The target is the dinitrogenase iron-molybdenum cofactor biosynthesis protein from Bacillota.

Target sequence, possibly a single domain: MRIAVASEENKVSGHFGHCEGFTIYEVKDRDILGSVFLDNPGHKPGFLPKYLGEQNVDVIITGGMGEKAQALFSENNIKVVVGVQGNIEEAVKEYISGNLKSTGSVCNKHEHSGSCGNH

Starting nanobody binder, numbered sequentially: EVQLQESGGGLVQAGGSLRLSCAASGSISSVSIMGWYRQAPGKQREVVAVIFRSGRTLYVDSVKGRFTISRDNAKNTVYLQMNSLKPEDTAVYYCNVQRLQVGGYTEWGKGTLVTVSS

This is the structural model for those sequences.
């Protein structure tokens, strides 16, 4: 499967539409096979879901995404995970292990746990 | 990786047409996404149209029905046919290619100016 992470350098971006781009991870059998960087084409809300869908993206991970945008991603068969912070690769590892949730995680609140989507 | 050269920009009256060309220095057959972007004065660069390796196209709403992106792999060239031009289409137009395999790349052209007079 392909997992796109809204990226600002090596960190999960706070907004999918204003990021530098998307780091697309190729995952098979819970192993990361590699990644490529896709430049952000610009903040056009209806454009990105179709754009990423054409690259067979299955999941998008970001810090934030509005409700209308989340619906458009779902219409393009892309699962949305919001409320994520920290290192982009760690976020992907947490997702494929089943430890990453859309609005944050069951990790302890107010601790620096990186990819859990908490501060 | 490839080098990109745009051509076909210029001054045109509103309602007119232009055809932009982007010639690549090498094969584009394996390129995942080719596209046209534009940057108006004082604005950020924005996507206009893209064509995927599959041949499918995607347009922003502001140009849908007026612009047509196409590619010719034998000539290593991508085109943007721009019809019913408006003053709001005035910008520098950039060609972009992206290869989304491991070890892939992104390349930008130098841009070509399109000015649409009212």
């Amino acid at each position: 499967m392909r997992i796109a992470v809204a990226s600002e350098e090596n960190k999960v971006s706070g907004h999918f539409g204003h990021c530098e781009g998307f780091t697309i991870y190729e995952v098979k059998d819970r192993d990361i096979l590699g990644s490529v960087f896709l430049d952000n084409p610009g903040h056009k809300p209806g454009f990105l879901p179709k754009y990423l869908g054409e690259q067979n993206v299955d999941v998008i991970i970001t810090g934030g995404m509005g409700e209308k945008a989340q619906a458009l991603f779902s219409e393009n068969n892309i699962k949305v995970v919001v409320g994520v912070q920290g290192n982009i690769e760690e976020a992907v590892k947490e997702y494929i292990s089943g430890n990453l949730k859309s609005t944050g995680s069951v990790c302890n609140k107010h601790e620096h746990s990186g990819s859990c989507g908490n501060h | 990786e490839v080098q990109l050269q745009e051509s076909g920009g210029g001054l045109v009256q509103a309602g007119g047409s232009l055809r932009l060309s982007c010639a690549a220095s090498g094969s584009i057959s394996s390129v995942s996404i080719m596209g046209w972007y534009r940057q108006a004065p004082g604005k950020q660069r924005e996507v206009v149209a893209v064509i995927f390796r599959s041949g499918r196209t995607l347009y922003v709403d502001s140009v849908k029905g007026r612009f047509t992106i196409s590619r010719d792999n034998a000539k290593n060239t991508v085109y943007l046919q721009m019809n019913s031009l408006k003053p709001e289409d005035t910008a520098v137009y950039y060609c972009n290619v992206q290869r989304l395999q491991v070890g892939g790349y992104t390349e930008w052209g130098k841009g070509t100016l399109v000015t649409v007079s009212s």

All structures and effects described here are unverified predictions, computed rather than measured.

Judged against the starting design, which is the initial reference, F52N/Y59G is predicted to confer greatly diminished binding. In the reference, binder Phe52 in CDR2 rests against Tyr51 and Glu54 of a target helix, while binder Tyr59 only grazes target Phe47. The variant has no reliable bound pose. Asparagine lacks the broad nonpolar face of phenylalanine and glycine may loosen the CDR2 backbone, so either replacement could be responsible.

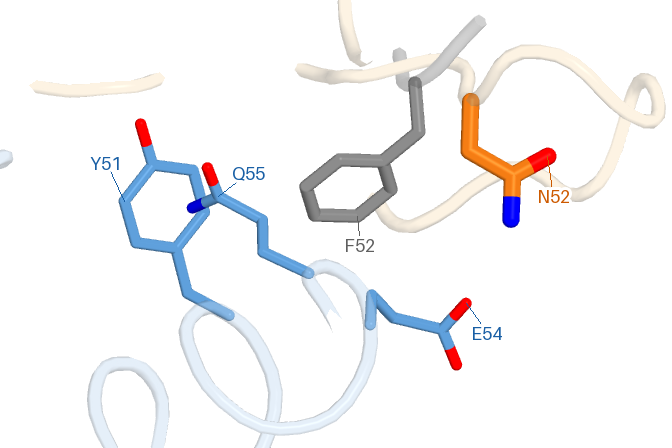
F52N beside target Tyr51, Glu54 and Gln55, with the old side chain in gray, the new one in orange and target residues in blue. The close-ups each come from a single predicted structure, whose polar contacts are dashed; some don't hold up in repeat predictions, and the text doesn't count them.

In the second step, variant L58I/V102S shows a predicted gain in affinity and becomes the reference. Binder Ile58 lies against target Phe47, Lys50 and Tyr51, as leucine did, and Ser102 in CDR3 remains at the margin of target Ser35 and Val36. Binder Gln101 gains a backbone-to-backbone hydrogen bond with Phe37 on a target strand. This pairing may outweigh two losses: binder Ile33 leaves target Gln55, and binder Val47 loses its backbone bond to target Pro41.

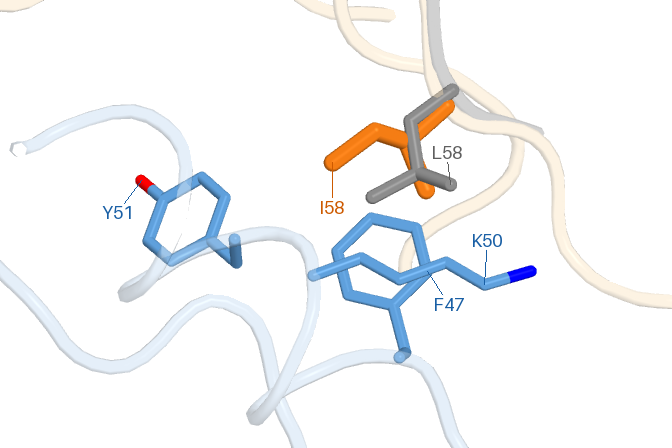
L58I with target Phe47, Lys50 and Tyr51.

The sequence containing I33Y/R56K/S102Y/T106H is expected to bind far more loosely and is not retained. In the reference, binder Ile33 in CDR1 touches target Tyr51, Arg56 in CDR2 forms a salt bridge with target Glu54, and Thr106 in CDR3 hydrogen-bonds to target Asp39. No dependable pose emerges for the variant. Three replacements introduce rings that could crowd the interface, but their effects cannot be separated.

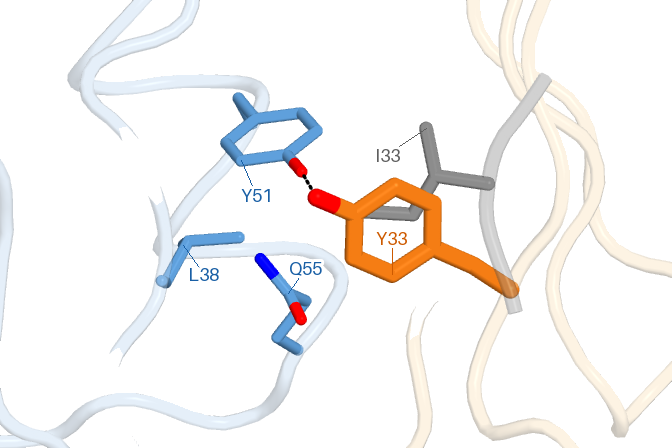
I33Y with target Leu38, Tyr51 and Gln55.

R56E/L100G/S102Q/G104P may render the binder much less potent at binding than the reference, according to the model. Binder Glu56 would put a negative charge opposite target Glu54, and Gly100 removes the CDR3 side chain that covered target Val36, Leu38 and Gln55. The binder adopts a different pose, with Glu56 paired to target Arg2, Gly100 backbone-bonded to target Leu33 and Pro104 against target Glu89. These contacts appear to be poor substitutes, and the variant is dropped.

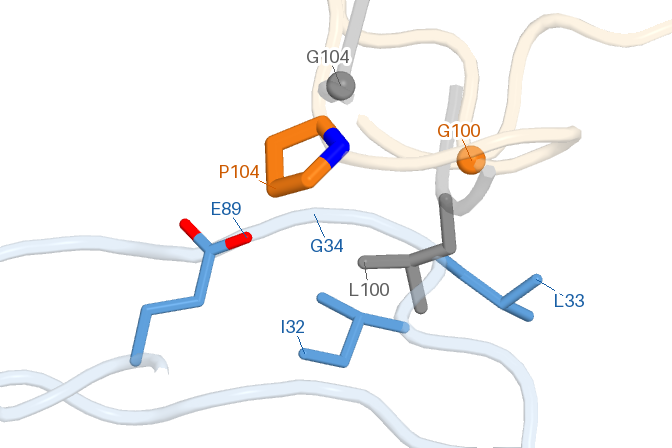
L100G and G104P with target Leu33, Gly34 and Glu89, the old binder superimposed on the new pose.

The I58V/Y59F/G104P/T106G variant is predicted to bind far less avidly than the reference, which stands. Binder Val58, one carbon shorter than isoleucine, still meets target Phe47 and Lys50 but no longer reaches Tyr51. Binder Gly106 holds target Asp39 only through a backbone hydrogen bond, while Phe59 and Pro104 remain peripheral. Binder Phe52 gains target Gln55, but Leu100 loses it, and binder Ser54 loses a hydrogen bond to target Glu54. Thinner packing at several sites plausibly accounts for the decline.

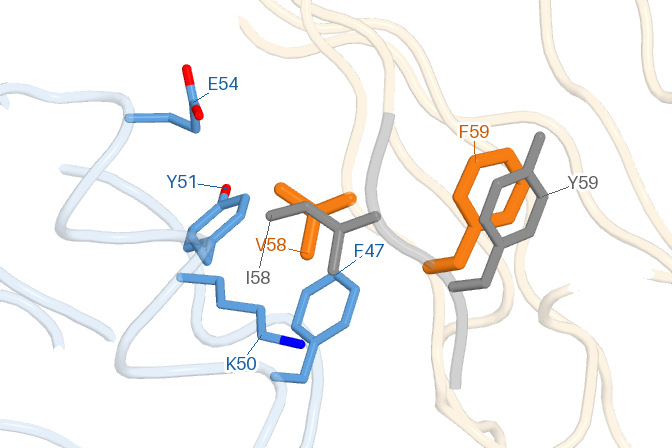
I58V and Y59F with target Phe47, Lys50 and Tyr51.

Compared with the reference, V31I/S32N/Q101T/T106S confers improved binding in the model, and all four replacements are carried forward. Binder positions 31 and 32 in CDR1 make no steady target contact before or after. Binder Thr101 preserves the backbone bond to target Phe37, and Ser106, which retains a hydroxyl, still hydrogen-bonds to target Asp39. Some packing is lost, at target Asp39 and between binder Leu100 and target Gln55, so the contacts do not explain the improvement.

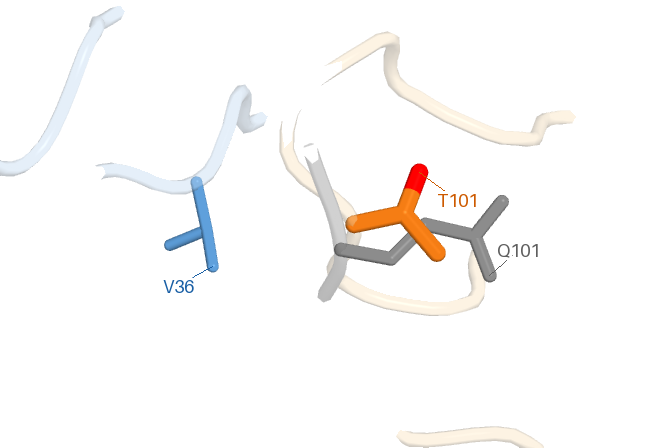
Q101T with target Val36.

For variant F52K/I58Y, the prediction is a large loss in affinity, and the reference is kept. Both binder positions previously pressed on target Tyr51, with Phe52 also touching Glu54 and Ile58 touching Phe47 and Lys50. The model cannot place the variant with confidence. Lysine could in principle pair with target Glu54, but it gives up an aromatic face, and tyrosine may be too bulky for the space isoleucine fills.

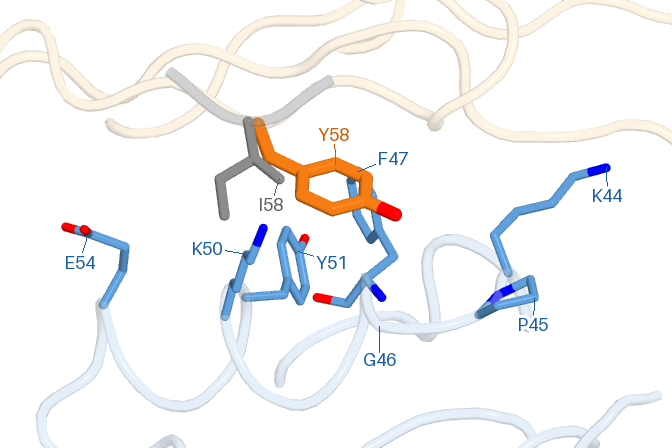
I58Y with target Phe47, Lys50 and Tyr51, the variant superimposed on the earlier design's pose.

The sequence carrying R56K/S102T/G103R/Y105S is predicted to bind more loosely and is set aside. Binder Lys56 still touches target Glu54 but forms no salt bridge, suggesting that positive charge without the reach and geometry of arginine is insufficient. Binder Thr102 gains a hydrogen bond to the backbone of target Ser35, while Arg103 only brushes target Phe37 and position 105 stays out of contact. Binder Val60 and Leu100 also lose their packing against target Phe47 and Val36, respectively.

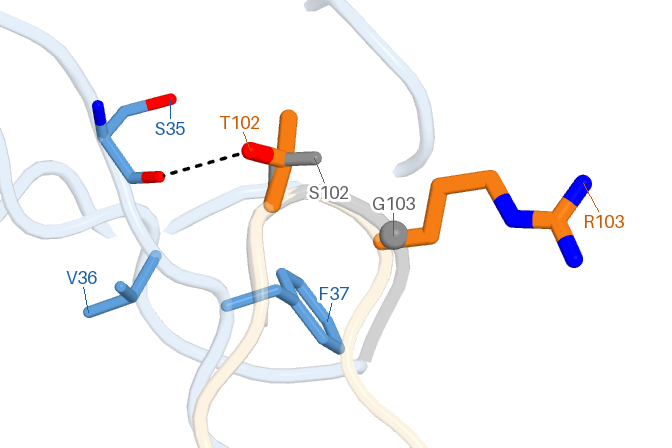
S102T and G103R with target Ser35, Val36 and Phe37.

F52I/R56E/Y59V/L100M is expected to make the binder much less potent at binding, so none of it is adopted. The variant yields no credible complex. Binder Ile52 removes the ring that lay against target Tyr51, Glu56 again reverses the charge facing target Glu54, and Met100 puts a more flexible chain where leucine met target Val36 and Leu38. The two changes facing the helix are plausible causes, although neither is isolated.

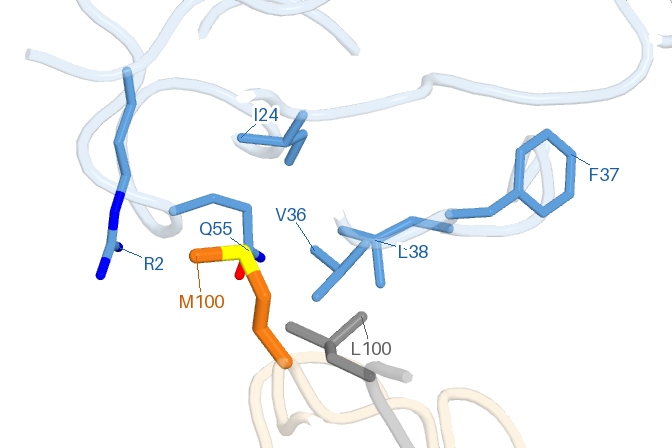
L100M with target Val36, Leu38 and Gln55.

The T101G/S102V/G104S/Y105W variant is likely, by prediction, to bind much less avidly than the reference and is discarded. Binder Gly101 loses the backbone pairing with target Phe37, and Leu100 comes away from target Val36. Binder Ser104 makes a new hydrogen bond to the Phe37 backbone, while Val102 and Trp105 find no steady partner. CDR3 seems to have slipped from its seat along the target strand, and the new bond does not appear to compensate.

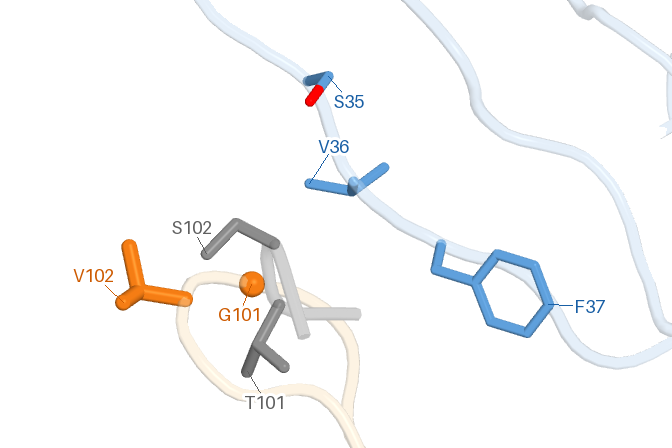
T101G and S102V with target Ser35, Val36 and Phe37.

Relative to the reference, F52Y/R56F is predicted to confer sharply diminished binding and is not kept. No trustworthy pose is obtained. Binder Phe56 cannot form the salt bridge that arginine made with target Glu54. Binder Tyr52 retains a ring but adds a hydroxyl, which may be hard to accommodate beside target Tyr51 and Glu54.

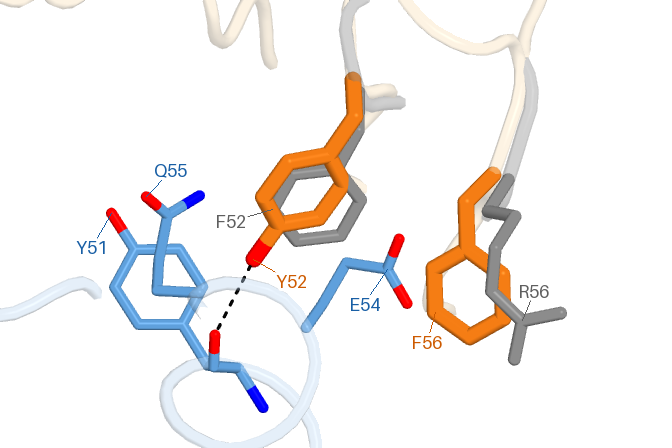
F52Y and R56F with target Tyr51, Glu54 and Gln55.

Variant F52Y/S106Y gives a large computed loss in affinity, leaving the reference in place. The pose is again unresolved, even with binder Arg56 intact. Recurrence of the loss with binder Tyr52 suggests that aromatic character alone is not enough there. However, Tyr106 also puts a large ring where a small hydroxyl group bonded to target Asp39, and it may contribute.

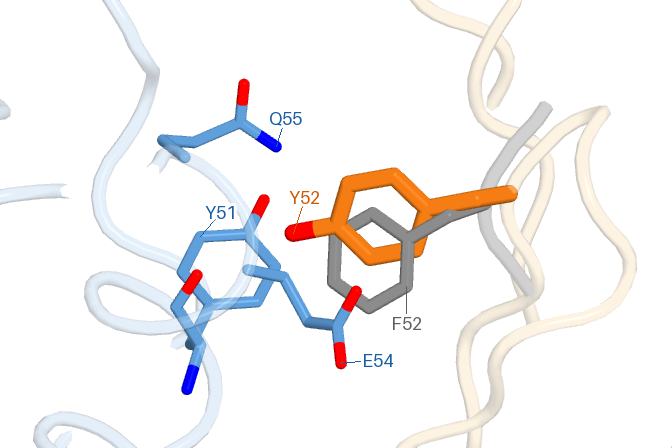
F52Y with target Tyr51, Glu54 and Gln55, the variant superimposed on the earlier design's pose.

The sequence with S54K/T101I is modelled as binding far more loosely and is passed over. Binder Ser54 in CDR2 was in slight contact with target Glu54, and lysine makes no steady contact despite its complementary charge. Binder Ile101 only skims target Val36 and Phe37, without the backbone bond. Because that bond involves main-chain atoms, a side chain at position 101 presumably acts indirectly, through the shape of the loop.

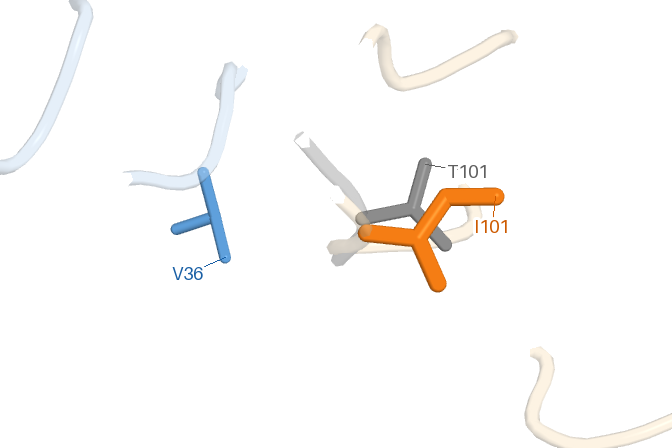
T101I with target Val36.

G103D/G104R may leave the binder less potent at binding than the reference, the model indicates, and is not carried forward. Both binder glycines lightly touched target Phe37. Binder Asp103 has no steady contact, whereas Arg104 lies against Phe37, forms a salt bridge with target Asp39 and hydrogen-bonds to the backbone of target Glu20. These added contacts do not explain a decline. One possibility is that CDR3 needs backbone angles that glycine adopts most easily.

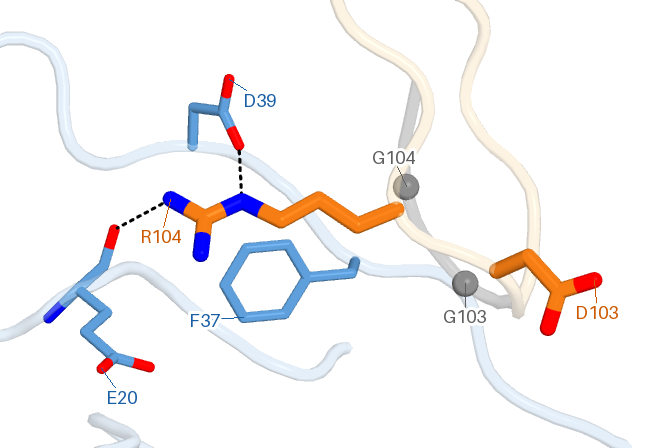
G104R and G103D with target Glu20, Phe37 and Asp39.

The F52K/I58S/Q98V/T101W variant is expected to bind far less avidly than the reference, which is retained. No convincing pose is found. In the reference, binder Gln98 in CDR3 links two parts of the site by hydrogen-bonding to target Tyr51 and the backbone of target Asp39, which a valine side chain cannot do. The other replacements strip nonpolar packing from the target helix and add bulk beside the strand, so no single cause can be assigned.

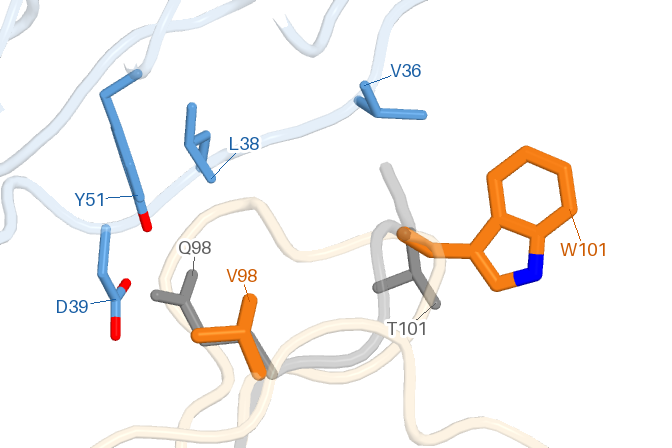
T101W and Q98V with target Val36, Asp39 and Tyr51, the variant superimposed on the earlier design's pose.

Set against the reference, N32S/T101V/S102I/G104S confers greatly diminished predicted binding and is dropped. Binder Ser32 stays out of contact, and Ile102 remains marginal. As with the earlier Gly101/Ser104 combination, the backbone bond from binder position 101 to target Phe37 disappears, Leu100 leaves target Val36, and Ser104 bonds to the Phe37 backbone instead. Valine closely resembles threonine in shape, which suggests that polarity matters at position 101, although the accompanying replacements could also move the loop.

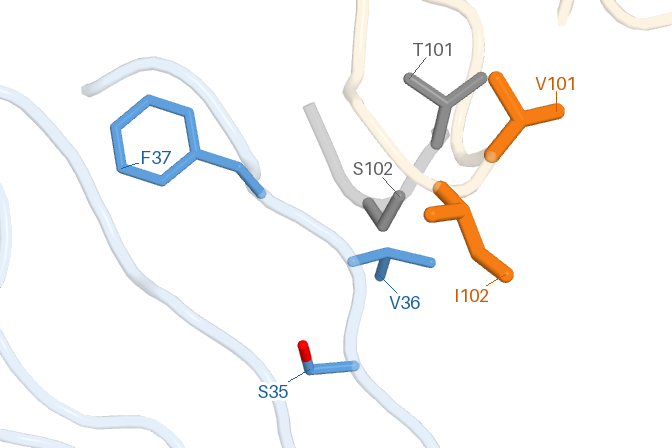
T101V and S102I with target Ser35, Val36 and Phe37.

Variant F52V/L100Y/T101D/S102M shows a large predicted loss in affinity and does not displace the reference. Its placement on the target is uncertain. Binder Val52 offers much less surface to target Tyr51, Tyr100 may crowd target Val36 and Leu38, and Asp101 introduces a charge where the backbone paired with target Phe37. The helix and strand contacts are probably disturbed together.

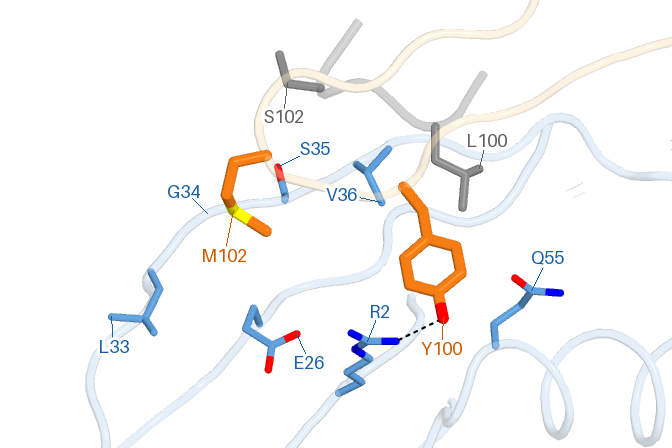
L100Y and S102M with target Ser35, Val36 and Gln55.

The sequence containing I58L/S102N is predicted to bind with essentially unchanged tightness, and the reference stands. Binder Leu58 meets the same target residues as isoleucine: Phe47, Lys50 and Tyr51. Binder Asn102 turns a glancing contact into hydrogen bonds with the side chain and backbone of target Ser35, with no net benefit for the variant. Unless the two effects cancel, leucine and isoleucine are about equally suitable at position 58.

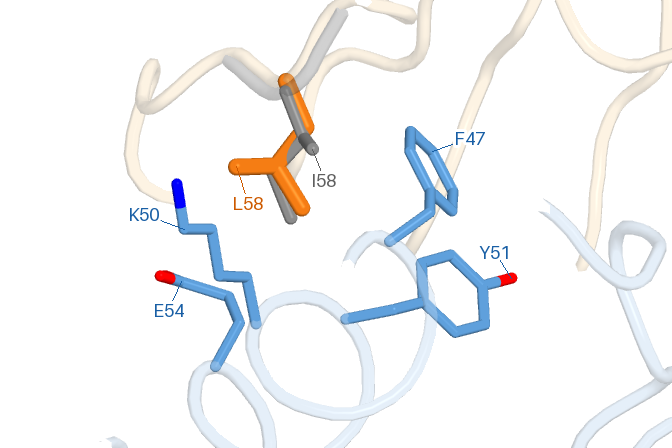
I58L with target Phe47, Lys50 and Tyr51.

The best design overall is the reference from the sixth step, V31I/S32N/L58I/Q101T/V102S/T106S. It is predicted to bind far better than the starting design, with a confidently modelled interface.

Final sequence: EVQLQESGGGLVQAGGSLRLSCAASGSISSINIMGWYRQAPGKQREVVAVIFRSGRTIYVDSVKGRFTISRDNAKNTVYLQMNSLKPEDTAVYYCNVQRLTSGGYSEWGKGTLVTVSS

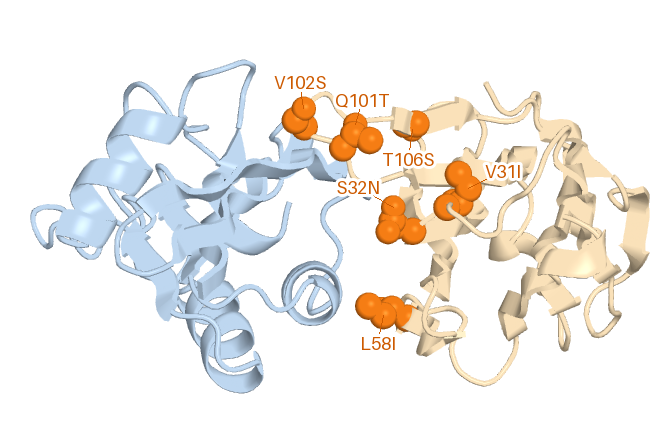
The whole final complex, with the target in pale blue, the binder in pale orange and side chains that differ from the start as orange spheres.

The predictions favor a binder that covers the target's helical Phe47 and Tyr51 with closely fitted nonpolar side chains: Ile33, Val47, Val50, Phe52, Val60 and isoleucine or leucine at 58. Binder Arg56 suits target Glu54. In the framework, binder Tyr37 rests on target Pro41 and Glu46 pairs with target Lys44, although neither was varied. Along the target strand, the favored binder residues are Leu100 against Val36 and Leu38, an uncharged polar threonine or glutamine at 101 with its backbone bonded to Phe37, and a small hydroxyl-bearing residue at 106 for Asp39. Binder Gln98 links this strand to the helix, while position 102 accepts serine or asparagine.

The predictions disfavor replacing binder Phe52 or Arg56, shrinking or enlarging residue 58, placing glycine or a nonpolar residue at 101, and replacing Gly103 or Gly104, although all these changes were made in combination. They favor preserving the helix packing and strand pairing over adding polar contacts at the edge of the site.